# An antibody Fv at the surface of an XRE family regulator

The starting design was an antibody Fv modelled against an XRE family transcriptional regulator from Bacillota. All structures and binding effects described here were computed, and none was measured.

Target: MLGTRIAALRREAGLSQAELAQRLQVSPSALGMYEQERREPSMQTLVKLSRELGVTTDYLLTGTPAEKERAELEEMLLGRIRAADQRLEQRRERPFSREELAVLFAAMLMEE

Starting design: VH: QVQLKQSGAELVRPGASVKLSCKASGYTSTNLIINWLKKRPGQGLEWIARINVDSGVLYYNENFKDKATLTAEKSSSNVYMQLSSLTSEDSAVYFCARLNFVDGPHDTTILDVWGTGTTVTVSS VL: DIVMTQSQKFMSTSGGDRVSITCKTSQNVSDYVAWFQQKPGQSPKLLIYSASTRYTGVSDRFTGSGSGTEFIFTISYAQSEDLADYFCHQNSQLPLTFGAGTKLELK

Here is the predicted structure of the unmutated complex.
């Protein structure tokens, strides 16, 4: 849901409704309505939301993880996998595929 | 009960850099958000910046964006603030404070837990 | 930036009296004002938020009122442990800003 994603990302950023509303140039009550899904933000407001909250407009609308957030997670996991997998890289002729990395990521999360 | 423990006093020379720390302890929730503030005698507190320890999301006061750099270590719940190119104007007590959300009609924030402060003295 | 002005730098109390400290803002901040107490050598302690809501555990001797650009913090019966600096703070917009403080002194 767009409204619940806005509220969650806002809280993650440490912003009150007043603080985010000021940065979006909307009233706090308008932002409250967007978060409660009583009113949809304009396209201009969606673009400002994506900039202020550090996510793509696609993530705001669909809830699919932002390419940036996915890329950052993949780089963190690749760093840990490369440190652990130096012996395996010597045996492999090609880099890990995206699906192979997803399996290794899932296995690492389950161990911890 | 969340507690914030700050590093000890610093005596530094002009032009140097210093790195201050703030360690959170107690129960841990997602989205631990720490603010840094500066206090000089006769002046109000100045807000420097805030960081979400878990996500790394940052906001800087424009007046401090070239002076202060915030980083965090999620695994240890440590937040760091580096102050660069120190001058006598940077001599102050620096506080870290936790931001929390309060239930209410406006979904607002409070600074409810404070560190003990770190005194930085810049000498010539 | 929103300027928070506490016009009185010092106030005196004889003990047991009512003390009121004012805070004016350069812009409308609605009710997004908090009040802090700070004793020498200590960190700030939150007393009031949202202009008039007492933080958990704070004595009902401390009250806050106001909206918009003028705010009042009141101690209904000043005690010796209330001798401290008192600051207002706004969280209506970034950057967060604070008043310079009012020092409550005995006598």
């Amino acid at each position: 849901m767009l409204g619940t994603r806005i509220a969650a990302l806002r809280r993650e950023a440490g912003l009150s409704q007043a603080e985010l509303a000021q940065r979006l140039q909307v009233s706090p009550s308008a932002l409250g309505m967007y978060e409660q899904e009583r009113r949809e933000p304009s396209m201009q407001t969606l673009v400002k939301l994506s900039r202020e909250l550090g996510v793509t407009t696609d993530y705001l609308l669909t809830g699919t993880p932002a390419e940036k957030e996915r890329a950052e997670l993949e780089e963190m996991l690749l760093g840990r996998i490369r440190a652990a997998d130096q012996r395996l890289e010597q045996r492999r002729e090609r880099p890990f595929s995206r699906e192979e990395l997803a399996v290794l990521f899932a296995a690492m999360l389950m161990e911890e | 009960q969340v507690q914030l423990k700050q590093s000890g006093a610093e005596l530094v020379r002009p032009g140097a850099s210093v790195k201050l720390s703030c360690k959170a302890s107690g129960y841990t929730s997602t989205n631990l958000i720490i603010n840094w503030l500066k206090k000089r005698p006769g002046q109000g507190l100045e807000w420097i910046a805030r960081i979400n320890v878990d996500s790394g999301v940052l906001y800087y006061n424009e007046n401090f964006k070239d002076k202060a750099t915030l980083t965090a270590e999620k695994s240890s719940s440590n937040v760091y603030m580096q102050l660069s190119s120190l001058t006598s104007e940077d001599s102050a007590v620096y506080f870290c404070a936790r931001l929390n959300f309060v239930d209410g009609p406006h979904d607002t924030t409070i600074l409810d837990v404070w560190g003990t402060g770190t005194t930085v003295t810049v000498s010539s | 930036d929103i300027v928070m002005t506490q016009s009185q730098k010092f106030m005196s109390t004889s003990g047991g009296d009512r003390v009121s400290i004012t805070c004016k803002t350069s812009q409308n901040v609605s009710d997004y004002v908090a009040w802090f107490q700070q004793k020498p050598g200590q960190s700030p302690k939150l007393l009031i938020y949202s202009a008039s809501t007492r933080y958990t555990g704070v004595s009902d001797r401390f009250t806050g009122s106001g909206s918009g650009t003028e705010f009042i913090f009141t101690i209904s019966y000043a005690q010796s442990e209330d001798l401290a600096d008192y600051f207002c703070h706004q969280n209506s917009q970034l950057p967060l800003t604070f008043g310079a403080g009012t020092k409550l002194e005995l006598k």

Binder residues are marked HC (heavy chain) or LC (light chain) and numbered sequentially along each chain. Unmarked residues belong to the target.

The Fv sat over two helices and the Gly14–Leu15–Ser16 loop between them. CDR-H2 lay along Glu12 to Gly14, while CDR-H3 covered the loop and reached Arg10, Arg11 and Gln17. The light chain met Ala18, Glu19 and Gln22. Each variant was made from, and compared with, the best design up to that point, called the reference.

## CDR-H2 and its surroundings

Introducing HC Ser55→Gly/HC Tyr59→Leu/LC Gln93→Arg left predicted binding about the same, and the reference stood. HC Gly55 lost the serine's contact with Glu12. HC Tyr59 had touched Ala13, Leu15 and Arg23 and hydrogen-bonded to the Glu52 backbone, whereas leucine reached only Leu15. LC Arg93 still lay against Gln22, without the glutamine's hydrogen bond. A new hydrogen bond from the HC Asp107 backbone to Gln17 may have offset these losses.

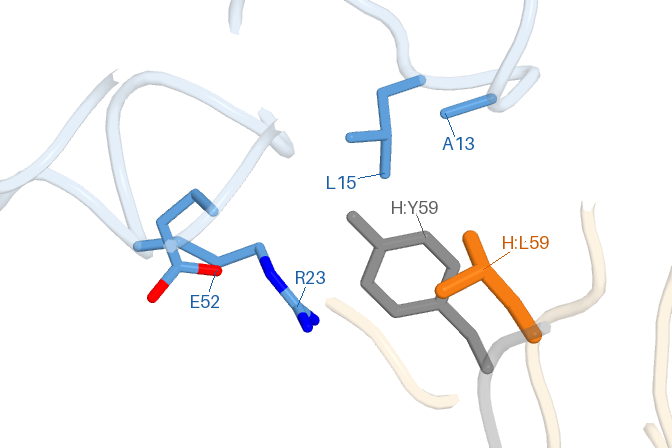
HC Tyr59→Leu beside Ala13, Leu15, Arg23 and Glu52, with the old side chain gray, the new one orange and target residues blue. The close-ups each come from a single predicted structure, whose polar contacts are dashed; the text goes by what most predictions agree on, which may be fewer bonds.

With HC Ser55→Asp/HC Tyr59→Phe built in, the Fv was a looser partner in the model. HC Asp55 left Glu12, plausibly through repulsion between the carboxylates. HC Phe59, lacking the hydroxyl, lost the bond to Glu52 and touched only Arg23. Either swap could have been responsible.

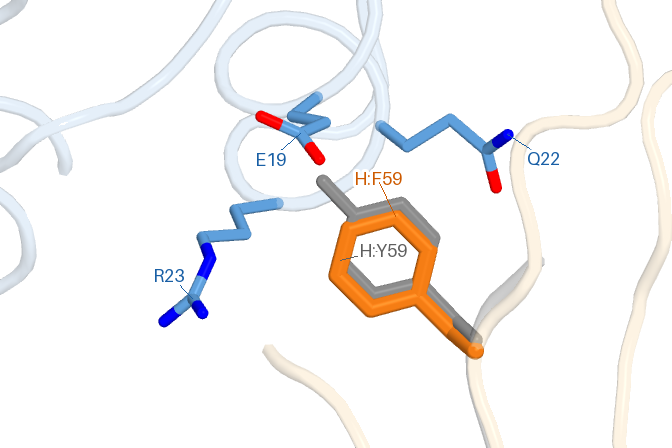
HC Tyr59→Phe near Glu19, Gln22 and Arg23, with the old binder laid onto the new pose.

## CDR-H3 and the arginine pair

The next variant, HC Ser55→Asp/HC Leu99→Phe/HC Asp107→Phe, hurt predicted binding severely. The model could not place it reliably, so only the old contacts offered clues. HC Asp107 had formed salt bridges with Arg10 and Arg11, which phenylalanine cannot do. The larger ring at HC 99 may also have crowded Gly14, and an acid was again placed near Glu12.

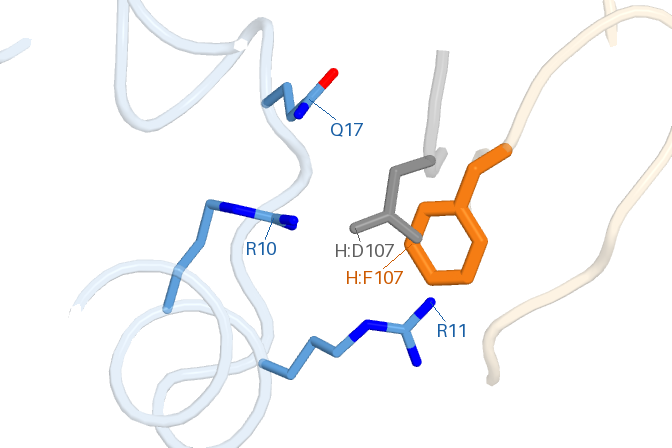
HC Asp107→Phe by Arg10, Arg11 and Gln17, with the variant laid onto the earlier design's pose.

Computed affinity after HC Phe101→Leu/LC Leu96→Phe stood below that of the reference. HC Phe101 had covered Arg11, Gly14 and Leu15, and the smaller leucine lost Leu15. LC Phe96 pressed against Glu19, which the leucine had only grazed, but offered its carboxylate no polar partner. HC Asp103 gained a salt bridge to Arg11, while LC Gln93 lost its hydrogen bond to Gln22.

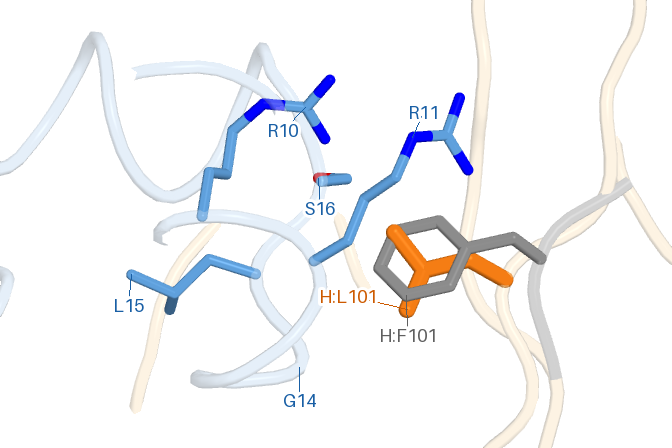
HC Phe101→Leu with Arg10, Arg11, Gly14, Leu15 and Ser16.

Introducing HC Tyr59→Asn/HC Phe101→Leu lowered predicted binding sharply, and no dependable pose emerged. Both original rings had touched Leu15, so replacing them together may have removed too much nonpolar cover from the loop.

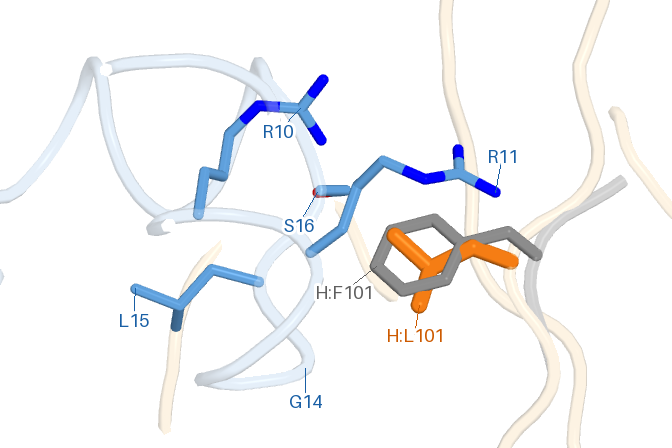
HC Phe101→Leu, from the variant with HC Tyr59→Asn, shown with Arg10, Arg11, Gly14, Leu15 and Ser16.

When HC Phe101→Glu was made alone, the target found a looser modelled partner. The glutamate formed salt bridges with Arg10 and Arg11 but gave up Gly14 and Leu15. HC Asp107 lost its bridge to Arg10, HC Leu99 left Gly14, and HC Tyr59 lost its bond to Glu52, despite gains by HC Ser55 and LC Tyr32. The new acid apparently competed with an existing one while sacrificing the ring's packing.

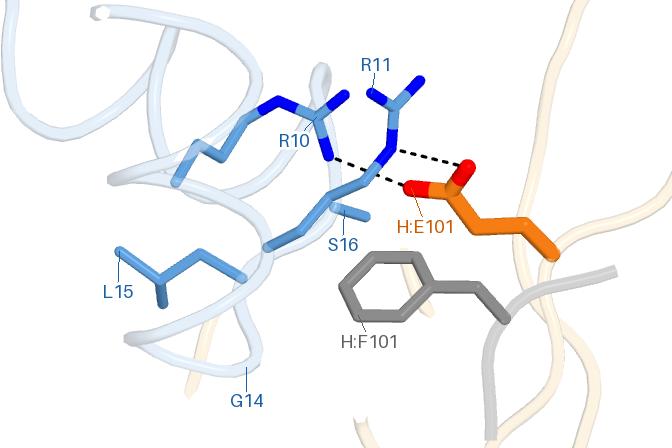
HC Phe101→Glu with Arg10, Arg11, Gly14, Leu15 and Ser16.

The pair HC Asp107→Leu/LC Tyr32→Trp was predicted to hurt binding greatly, and left the pose uncertain. Leucine could not pair with the arginines, and tryptophan added bulk where tyrosine had rested on Ala18. Neither swap was isolated, but both variants lacking an acid at HC 107 had now fared very poorly.

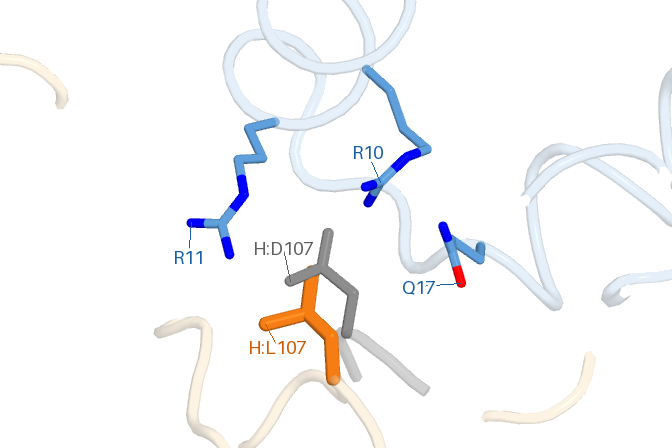
HC Asp107→Leu by Arg10, Arg11 and Gln17, with the variant laid onto the earlier design's pose.

Predicted affinity after HC Pro105→Glu/HC Asp107→Glu stood above that of the reference, and this variant took its place. HC Glu107 kept the salt bridges, packed against Arg11 and Gln17, and added hydrogen bonds from its backbone to Gln17. HC His106 settled against Gln17 and Pro28, and HC Val57 reached Glu12. HC 105 made no lasting contact as either residue. The longer acid may have let the loop seat better, although removing the proline could also have helped.

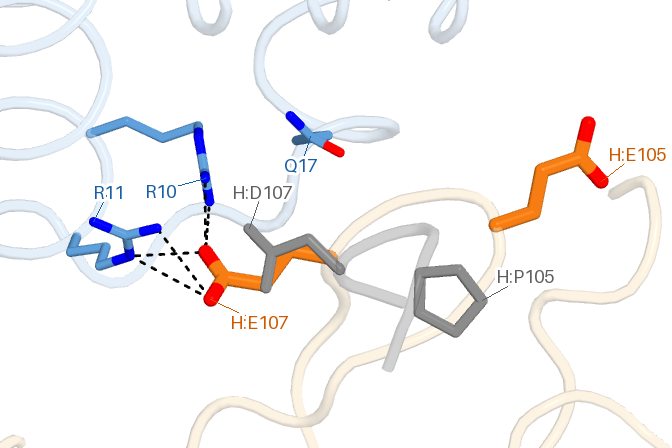
HC Asp107→Glu and HC Pro105→Glu with Arg10, Arg11 and Gln17.

Introducing HC Asn31→Asp/HC Val102→Thr/HC Glu107→Asp lowered computed binding, and the swaps were dropped. HC Asp31 lost a marginal contact with Glu12, and HC 102 stayed clear of the target. HC Asp107 still bridged both arginines, and HC Asp103 gained a bridge to Arg11, but the backbone bonds to Gln17 disappeared, as did the HC His106 contact there. This suggested that length mattered at HC 107 as well as charge, without excluding the other swaps.

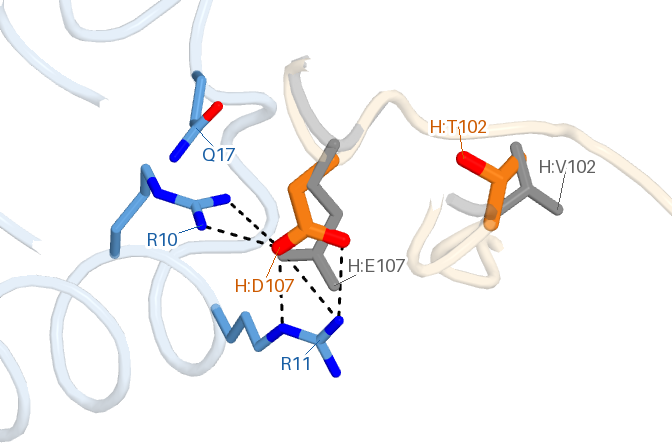
HC Glu107→Asp and HC Val102→Thr with Arg10, Arg11 and Gln17.

## Around Leu15 and Glu19

With HC Tyr59→Leu engineered in alone, the Fv became a tighter predicted partner and the new reference. Leucine kept the nonpolar contact with Leu15 but lost Ala13 and the bond to Glu52, while HC Phe101 also slipped off Leu15. These contacts did not explain the gain. The same swap had earlier been part of a neutral variant, so its effect may have depended on the accompanying residues.

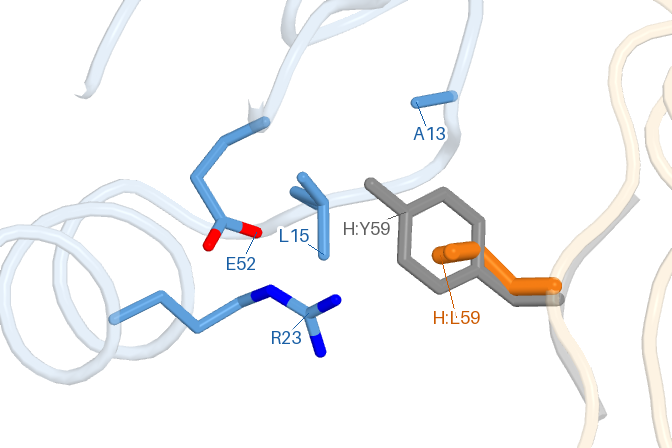
HC Tyr59→Leu on its own, with Ala13, Leu15, Arg23 and Glu52.

The single swap LC Leu96→Lys hurt modelled binding. Lysine formed a salt bridge with Glu19, which leucine had scarcely reached. The cost of stripping water from a charge within the interface may have exceeded what the pairing returned.

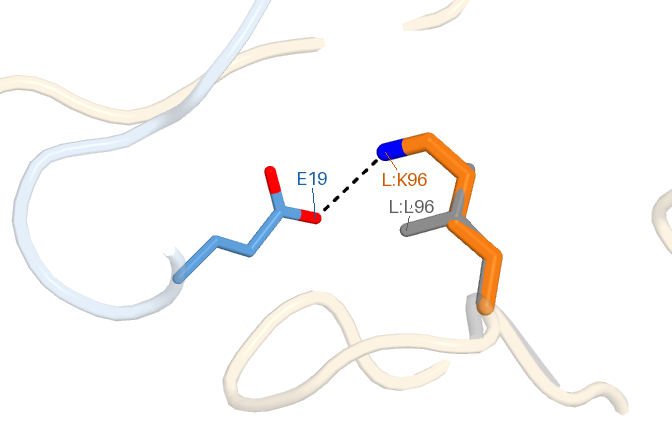
LC Leu96→Lys beside Glu19, with the old binder laid onto the new pose.

Expected affinity after HC Asn100→Asp/LC Asp31→Asn/LC Leu96→Trp exceeded that of the reference, and all three swaps were carried forward. Neither HC 100 nor LC 31 held a contact before or after. LC Trp96 hydrogen-bonded to Glu19. Its indole offers an uncharged donor, which leucine, phenylalanine and lysine do not, making it the likeliest contributor, though it was never tried alone.

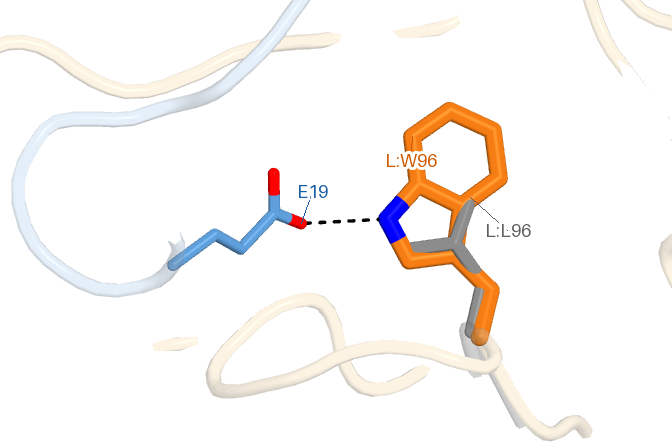
LC Leu96→Trp beside Glu19.

## The rim of the site

Introducing LC Leu94→Arg lowered predicted binding. Leucine had packed against Glu19, whereas arginine reached Glu52 for a salt bridge and lay against the like-charged Arg23. Repulsion and lost packing probably outweighed the new pairing.

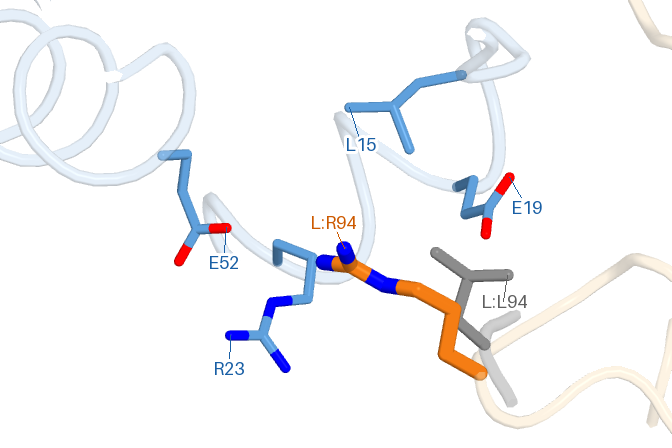
LC Leu94→Arg with Leu15, Glu19, Arg23 and Glu52.

With HC Ser55→Ala, the target met an essentially unchanged partner in the model, and the reference was kept. Alanine touched Glu12 as serine had, suggesting that the hydroxyl added little.

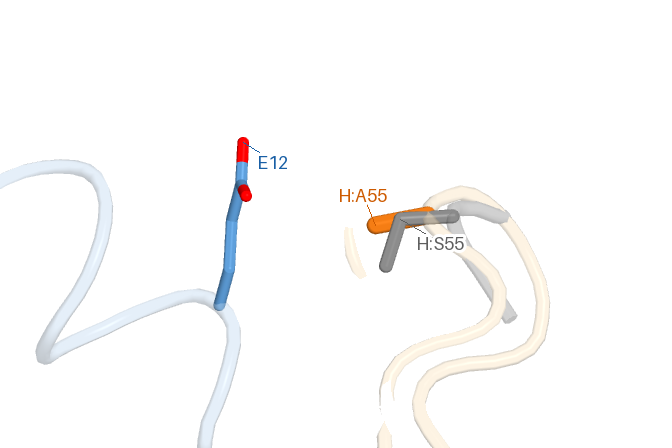
HC Ser55→Ala beside Glu12, with the old binder laid onto the new pose.

## What the site favored

The best design carried HC Tyr59→Leu/HC Asn100→Asp/HC Pro105→Glu/HC Asp107→Glu/LC Asp31→Asn/LC Leu96→Trp. Its interface was modelled with confidence, and its predicted binding was far better than that of the starting design.

Final design: VH: QVQLKQSGAELVRPGASVKLSCKASGYTSTNLIINWLKKRPGQGLEWIARINVDSGVLLYNENFKDKATLTAEKSSSNVYMQLSSLTSEDSAVYFCARLDFVDGEHETTILDVWGTGTTVTVSS VL: DIVMTQSQKFMSTSGGDRVSITCKTSQNVSNYVAWFQQKPGQSPKLLIYSASTRYTGVSDRFTGSGSGTEFIFTISYAQSEDLADYFCHQNSQLPWTFGAGTKLELK

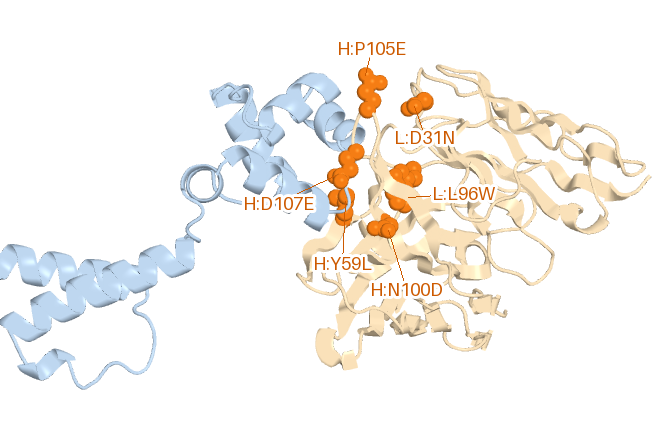
The whole final complex, with the target pale blue, the binder pale orange and side chains that differ from the start as orange spheres.

The predictions favored an acid at HC 107, preferably glutamate, pairing with Arg10 and Arg11 while its backbone held Gln17. They favored phenylalanine at HC 101 over Arg11 and Gly14, leucine at HC 59, and a small neutral residue at HC 55. Against Glu19, they preferred leucine packing from LC 94 and, less certainly, tryptophan's neutral donor at LC 96. HC Arg50 and HC Asn52, never varied, bonded to the backbone from Glu12 to Gly14.

They disfavored positive charges at LC 94 and LC 96 and an acid at HC 101, even though each formed salt bridges. Variants with a nonpolar residue at HC 107, leucine at HC 101 or aspartate at HC 55 also fared worse, although always alongside other swaps.